The surface covered by this nanobody lay on a TFIIB-type domain-containing protein from Sharpea. It comprised a helix and the loop that follows it, where hydrophobic side chains sit among many aspartates and glutamates. All structures and outcomes here were computed predictions, and none was measured at the bench.

The target sequence was: MELKDLYETLSSEMKHKIRRCHSFIEALDVLEENDIDFPDDMSAGNFFLENTIICPDCGSVDVVENSDGSYTCQTCGRVFIV

The starting nanobody was: QVQLQESGGGLEQPGGSLRLSCATSGVLTDPRVNGWYRQAPGKQRELVATFKRNGRTTYADFVEGRFTISRDNAKNTVYLQMNGLRPEDTAVYYCHAVDYGGDDYEPNRYWGQGTQVTVSS

Computed backbone of the complex, before any changes:
């Protein structure tokens, strides 16, 4: 399991806290401080790479690139450009 | 060199008890998860219990309140207290540790060699 999979299950408040983190270790600290359980096989994946696209409306990282170069959020349906 | 070594397995009667120990040798950088897994012959390895650094524990459904995971931080040792043993608990039990040290995106995962638990019919 990757951090992004857990992230998508979190409340909007918790998503905001995790997006402010600069490292996987900081994210783990935030999860522990807020009593959020995580799988023992969780890894960071690509969550902290600079090119991660996030939805401007809901903070989801579950976005797909459309053929015209725009993005569609798979969580809330927002279509946006970066 | 980090090594995990289980002990405390053996032969027991149904309804009996065993306490498994997992000692860690070497130095872990940022260990946050300990766990116990088991594997019976012909089956896949399955989670039994986890212990998180903040004290959270989880148990597989089949445990049914019979087992307790705990950690003695001073001894760097994790335990599995097994009560109400059943023949279906017969398996090799492995301890597991997850270390989040460094700047890697993947944690380091460690496994013991296993200890046999046999519950006679």
């Amino acid at each position: 399991m990757e951090l992004k999979d857990l992230y998508e299950t979190l409340s909007s408040e918790m998503k905001h806290k995790i997006r402010r983190c600069h490292s996987f270790i900081e994210a783990l600290d935030v999860l522990e401080e807020n009593d959020i359980d995580f799988p023992d096989d969780m890894s960071a994946g690509n969550f902290f790479l600079e090119n991660t696209i996030i939805c401007p409306d809901c903070g989801s990282v579950d976005v797909v690139e459309n053929s015209d170069g725009s993005y569609t959020c798979q969580t809330c349906g927002r279509v946006f450009i970066v | 060199q980090v090594q995990l070594q289980e002990s405390g397995g053996g032969l027991e009667q149904p309804g009996g008890s065993l306490r498994l120990s997992c000692a860690t040798s070497g130095v872990l950088t940022d260990p946050r998860v300990n766990g116990w897994y088991r594997q019976a012959p012909g089956k896949q390895r399955e989670l039994v219990a986890t212990f998180k650094r903040n004290g959270r524990t989880t148990y597989a459904d089949f445990v049914e309140g019979r087992f307790t995971i705990s950690r003695d931080n001073a001894k760097n040792t994790v335990y599995l207290q097994m009560n109400g043993l059943r023949p279906e608990d017969t398996a090799v039990y492995y301890c597991h540790a997850v270390d989040y040290g460094g700047d890697d995106y993947e944690p380091n995962r460690y496994w013991g060699q296993g200890t046999q638990v046999t519950v006679s019919s």

Numbering runs sequentially along each chain, not by an antibody scheme, and all substitutions were in the binder.

Round 1 made N54R in CDR2 and R109K in CDR3, and was predicted to weaken binding. Neither the starting nanobody nor the variant could be placed reliably on the target, so contacts offered no explanation. The starting sequence remained the working design.

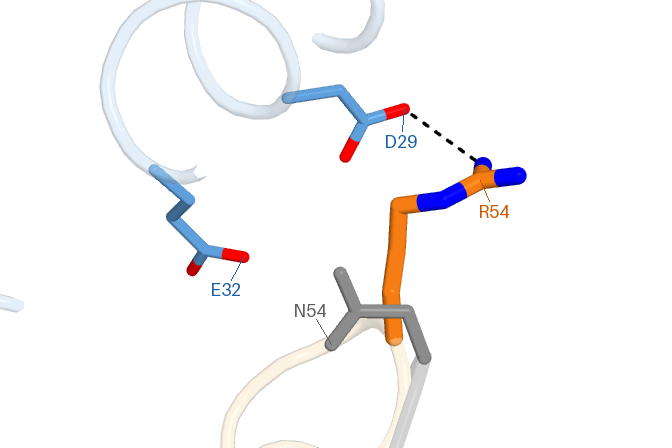
N54R is shown near target Asp29 and Glu32, with the old binder laid onto the new pose, the old side chain gray, the new one orange and target residues blue. In every panel, a dashed line is a polar contact in that particular model; the text counts only contacts that most of the models share.

In round 2, T58N in CDR2 with H96K and V98K in CDR3 was disfavored by the calculation. Lysines might seem suited to an acidic surface, but the binder still found no well-defined position, and the substitutions were dropped.

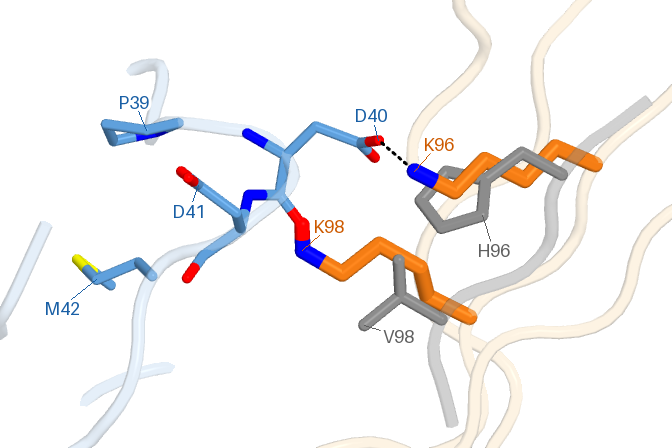
V98K and H96K are shown with target Pro39, Asp40, Asp41 and Met42.

Round 3 paired T58N with G102D in CDR3 and was predicted to strengthen binding. The complex now took a definite shape, with binder Asn58 hydrogen-bonded to target Asp37, a natural pairing of amide and carboxylate. Binder Asp102 made no consistent contact, although an indirect contribution could not be excluded. Both substitutions entered the working design.

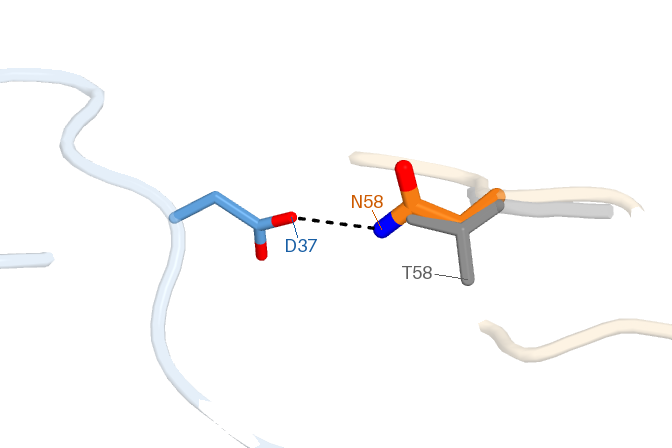
T58N is shown beside target Asp37.

Round 4 combined V33G in CDR1 with V98F and R109H in CDR3, and the calculation favored it. Position 33 gave up its contact with target Asp40. Binder Val98 and Arg109 had both engaged target Asp41, the arginine partly through a salt bridge. Now Phe98 lay against target Phe38 and Asp40, while His109 rested on Asp40 and hydrogen-bonded to its backbone.

Elsewhere, binder Tyr37 and His96 gained contacts with target Asp40, and binder Tyr100 reached target Ile25. Binder Thr50 and Lys52 left Asp40, and Lys52 stopped packing against Phe38. The gain may have reflected this regrouping and the new aromatic contact. All three substitutions were kept.

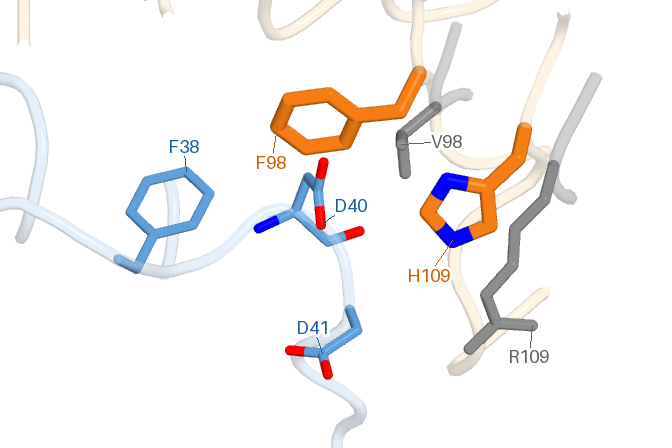
R109H and V98F are shown with target Phe38, Asp40 and Asp41.

In round 5, D30N and P31I in CDR1 with G101D in CDR3 were predicted to strengthen binding and were carried forward. A faint contact with target Ile25 passed from position 30 to Asp101, position 31 stayed out of steady contact, and binder Tyr100 lost its packing against Ile25. These changes did not explain the gain.

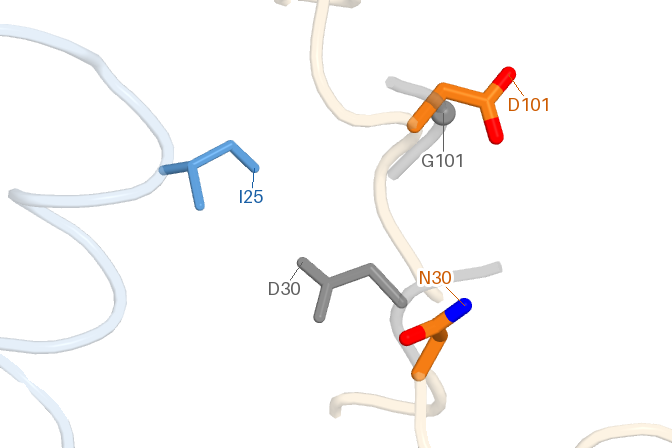
G101D and D30N are shown around target Ile25.

Round 6 introduced F98H, D104E and Y105N in CDR3 and was strongly disfavored by the calculation. Binder Tyr105 had lain against target Phe24 and Ala44, sharing a backbone hydrogen bond with the latter, while Asp104 only grazed Phe24. The variant lost its defined orientation, plausibly because smaller, more polar residues replaced both Tyr105 and Phe98 on hydrophobic patches.

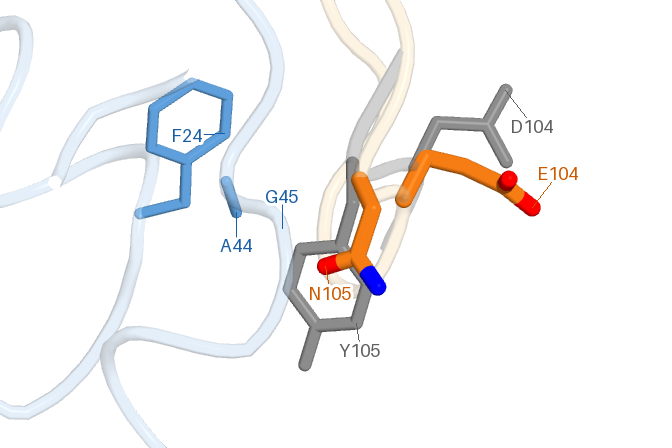
Y105N and D104E are shown with target Phe24, Ala44 and Gly45.

In round 7, K52R in CDR2 with E106G and H109E in CDR3 was predicted to weaken binding greatly. Binder Lys52 had formed a salt bridge with target Asp37 and a hydrogen bond to the Phe38 backbone, whereas Glu106 merely brushed target Ser43. No reliable complex remained. Repulsion between the new Glu109 and target Asp40 was one possible cause.

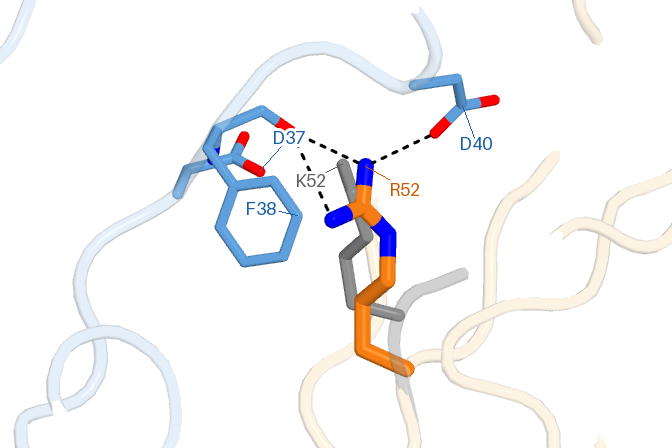
K52R is shown with target Asp37, Phe38 and Asp40.

Round 8 brought T29S and N34I in CDR1, T57I in CDR2 and D102M in CDR3, and was favored by the calculation. The first three positions had no persistent target contact before or after, and Met102 skimmed target Ile25 as the aspartate had. Shedding a negative charge near an acidic target may have helped, but the contacts showed no clear cause. All four joined the working design.

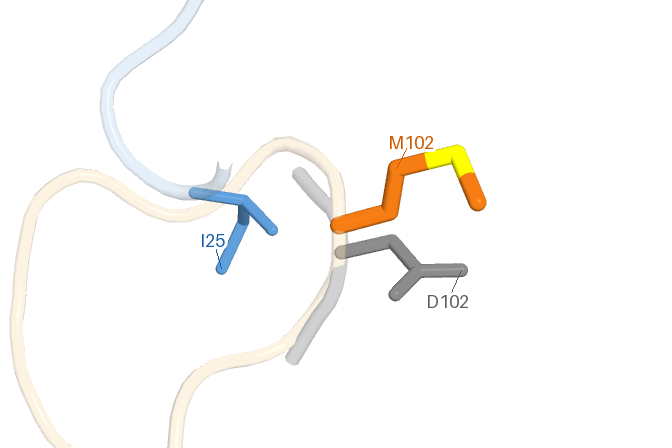
D102M is shown beside target Ile25.

The CDR3 substitutions of round 9, D104T, E106G and H109E, were heavily disfavored by the calculation. The binder could no longer be placed with confidence. Positions 104 and 106 had made only marginal contacts, so suspicion again fell on a glutamate facing target Asp40. However, E106G was also shared with round 7 and could have loosened the loop.

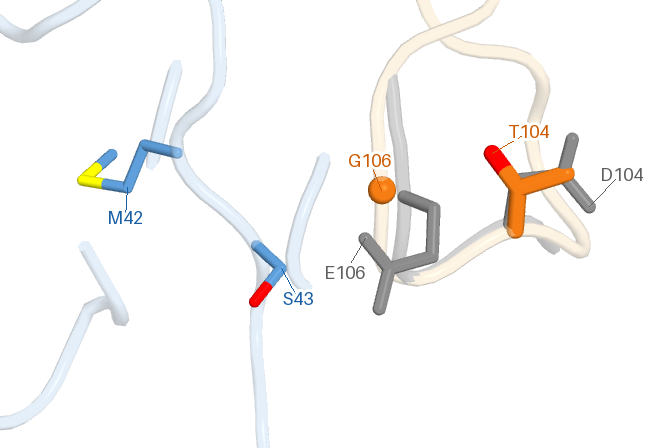
E106G and D104T are shown with target Met42 and Ser43.

Round 10 altered each CDR with R32H, R53N and Y100L, and predicted binding weakened sharply. Both arginines had formed salt bridges with target Asp29 and Glu32 on the helix. In the working design, Tyr100 covered target Phe24, Ile25 and Leu28 and hydrogen-bonded to the Met42 backbone. Removing charge pairing and aromatic packing together probably explained why no convincing complex formed.

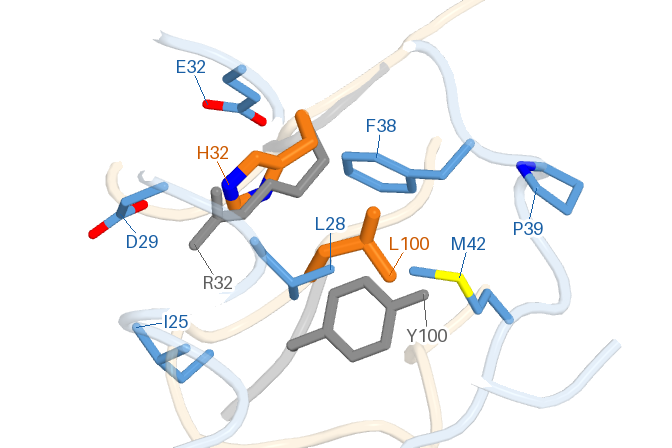
R32H and Y100L are laid onto the earlier design's pose, near target Ile25, Leu28, Asp29, Glu32 and Met42.

In round 11, R56K in CDR2 with F98Y and M102E in CDR3 was strongly disfavored by the calculation. Binder Lys56 lay against target Asp35 and Asp37 but lacked the arginine's salt bridge and backbone hydrogen bond to Asp35. Tyr98 kept target Asp40 and lost Phe38, while Glu102 still grazed Ile25 but restored a negative charge. Any of these could have contributed, including the two seemingly conservative exchanges.

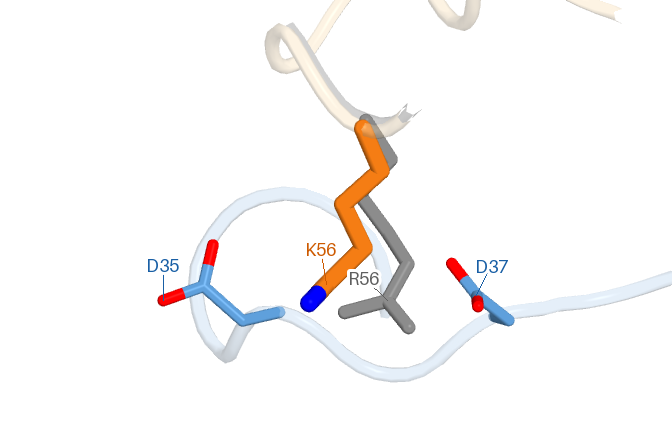
R56K is shown with target Asp35 and Asp37.

Round 12 made R32L in CDR1 and P107I in CDR3, and predicted binding was much weaker. Besides its salt bridges, binder Arg32 had leaned on target Leu28 and Glu32, and Pro107 had rested on target Asp41. The variant had no settled position, perhaps because leucine cannot pair with acids and isoleucine lacks proline's backbone constraint.

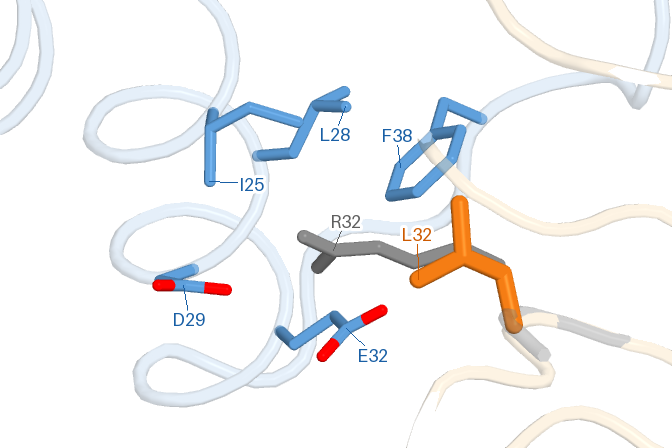
R32L is laid onto the earlier design's pose, near target Leu28, Asp29 and Glu32.

In round 13, R56H in CDR2 with F98L, Y100W and D104G in CDR3 was predicted to weaken binding substantially. Binder His56 hydrogen-bonded to target Asp37 but lost the polar bonds to Asp35. Leu98 no longer reached target Phe38, Trp100 exchanged target Ile25 for Phe38, and position 104 stayed marginal. Binder Lys52 switched its salt bridge from target Asp37 to Asp40, Asn58 lost its hydrogen bond, and Arg32 stopped packing against target Glu32. The tryptophan's new contact apparently could not offset these losses.

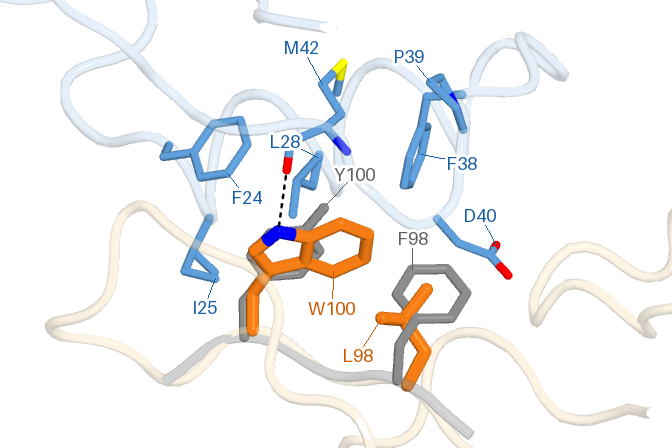
Y100W and F98L are shown with target Phe24, Ile25, Leu28, Phe38 and Asp40.

Round 14 combined R32F, K52R and D104T, one in each CDR, and the calculation strongly disfavored it. No dependable arrangement emerged. Phenylalanine could not reproduce the salt bridges to target Asp29 and Glu32, and a bulkier Arg52 may have fitted poorly beside target Asp37, but their effects were not separated.

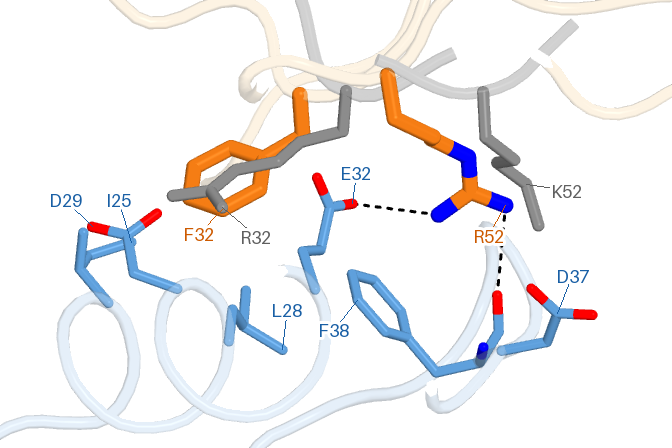
R32F and K52R are shown with target Leu28, Asp29, Glu32, Asp37 and Phe38.

In round 15, N58T, F98V, M102G and H109S produced a large predicted weakening of binding. The first three restored starting residues, and the binder's placement again became uncertain. Likely causes were the loss of the CDR2 amide that bonded to target Asp37 and of the CDR3 rings that covered target Phe38 and Asp40.

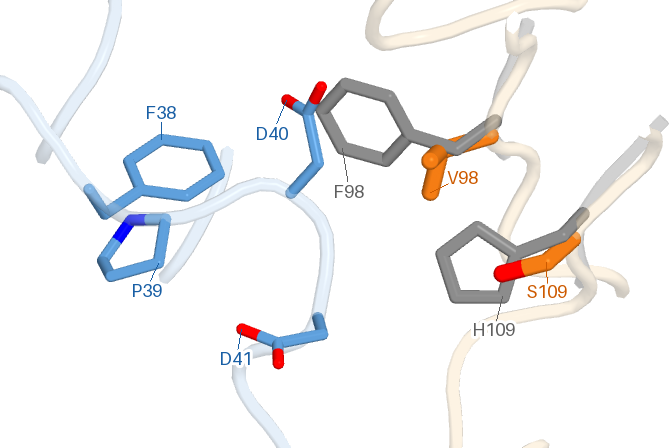
F98V and H109S are shown with target Phe38, Pro39, Asp40 and Asp41.

Round 16 made H96Y and Y105F in CDR3 and was disfavored by the calculation. Binder Tyr96 added a hydrogen bond to target Asp40. Phe105 kept target Phe24 and gained Ile25, but lost its packing and backbone bond with Ala44. Binder Arg53, Arg56 and His109 gained packing contacts, while Phe98 left target Phe38 and Arg32 ceased packing against Glu32. The losses seemed to outweigh the additions.

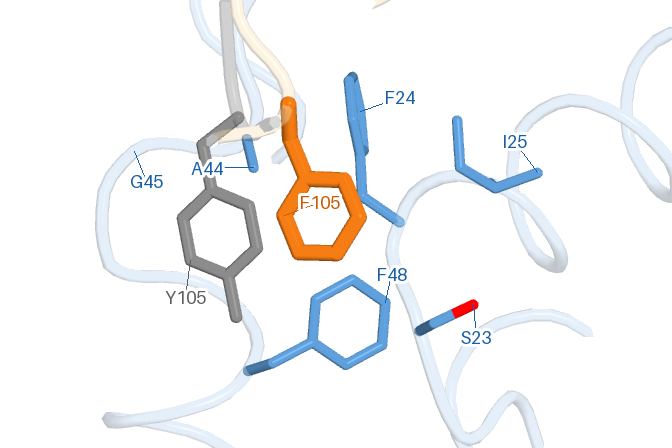
Y105F is shown with target Phe24, Ile25, Ala44 and Phe48.

In round 17, R53H in CDR2 with Y100G and P107I in CDR3 was predicted to weaken binding severely. The binder had no clear docking position. A mostly neutral histidine would poorly replace the salt bridges to target Asp29 and Glu32, and glycine offered no side chain to cover the helix. The proline against target Asp41 was also gone.

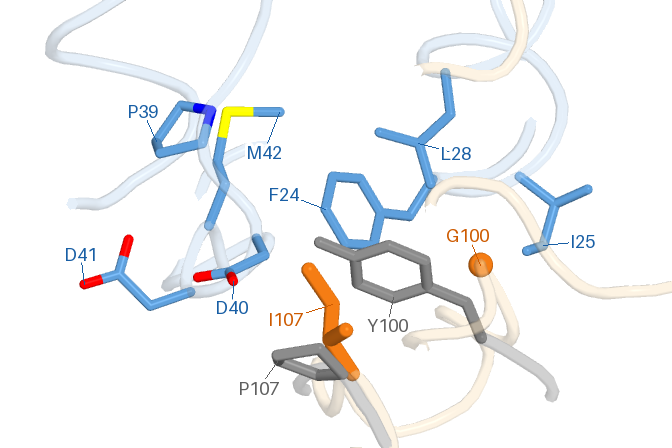
Y100G and P107I are laid onto the earlier design's pose, near target Phe24, Ile25, Leu28, Asp41 and Met42.

Round 18 introduced K52I in CDR2 with F98R and Y100F in CDR3, and was heavily disfavored by the calculation. It removed the charge paired with target Asp37, the ring against target Phe38 and the hydroxyl that probably bonded to the target Met42 backbone. No trustworthy complex remained, and no single substitution could be blamed.

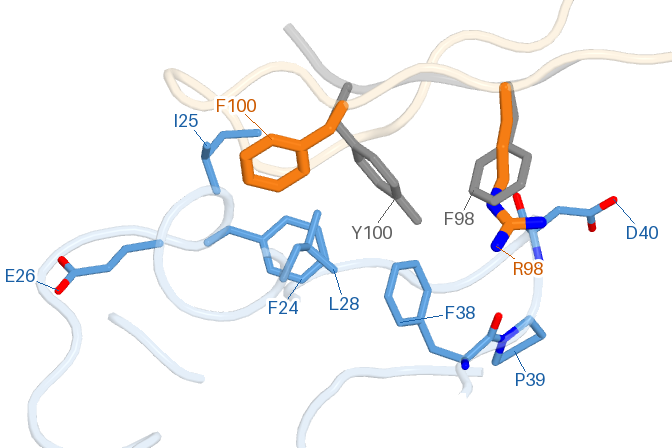
Y100F and F98R are laid onto the earlier design's pose, near target Phe24, Ile25, Leu28, Phe38 and Asp40.

The working design from round 8 was the best overall, carrying T29S, D30N, P31I, V33G, N34I, T57I, T58N, V98F, G101D, G102M and R109H. It was predicted to bind far more strongly than the starting nanobody, with moderate confidence in its modelled interface.

Its sequence was: QVQLQESGGGLEQPGGSLRLSCATSGVLSNIRGIGWYRQAPGKQRELVATFKRNGRINYADFVEGRFTISRDNAKNTVYLQMNGLRPEDTAVYYCHAFDYDMDDYEPNHYWGQGTQVTVSS

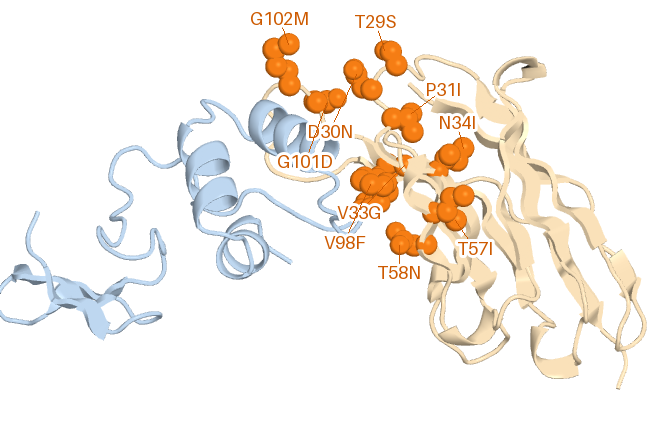
The whole final complex is shown with the target pale blue, the binder pale orange and side chains that differ from the start as orange spheres.

Because substitutions always came in groups, preferences at single positions remained inferences. The predictions favored basic and hydrogen-bonding side chains matched to particular target acids: binder Arg32 and Arg53 against Asp29 and Glu32, Arg56 against Asp35, and Lys52 and Asn58 against Asp37. They also favored aromatic CDR3 residues over the hydrophobic patches, with Phe98 on target Phe38, Tyr100 on target Phe24, Ile25 and Leu28, and Tyr105 on target Phe24 and Ala44. Around target Asp40 and Asp41, the preferred binder residues were largely neutral: Tyr37, His96, Pro107 and His109.

The calculation disfavored combinations that replaced the salt-bridging residues, put glutamate at binder position 109, added positive charge at 96 or 98, or exchanged the interface aromatics, even for close relatives. On this acidic target, the predictions favored well-placed positive charges around aromatic packing over simply adding more charge.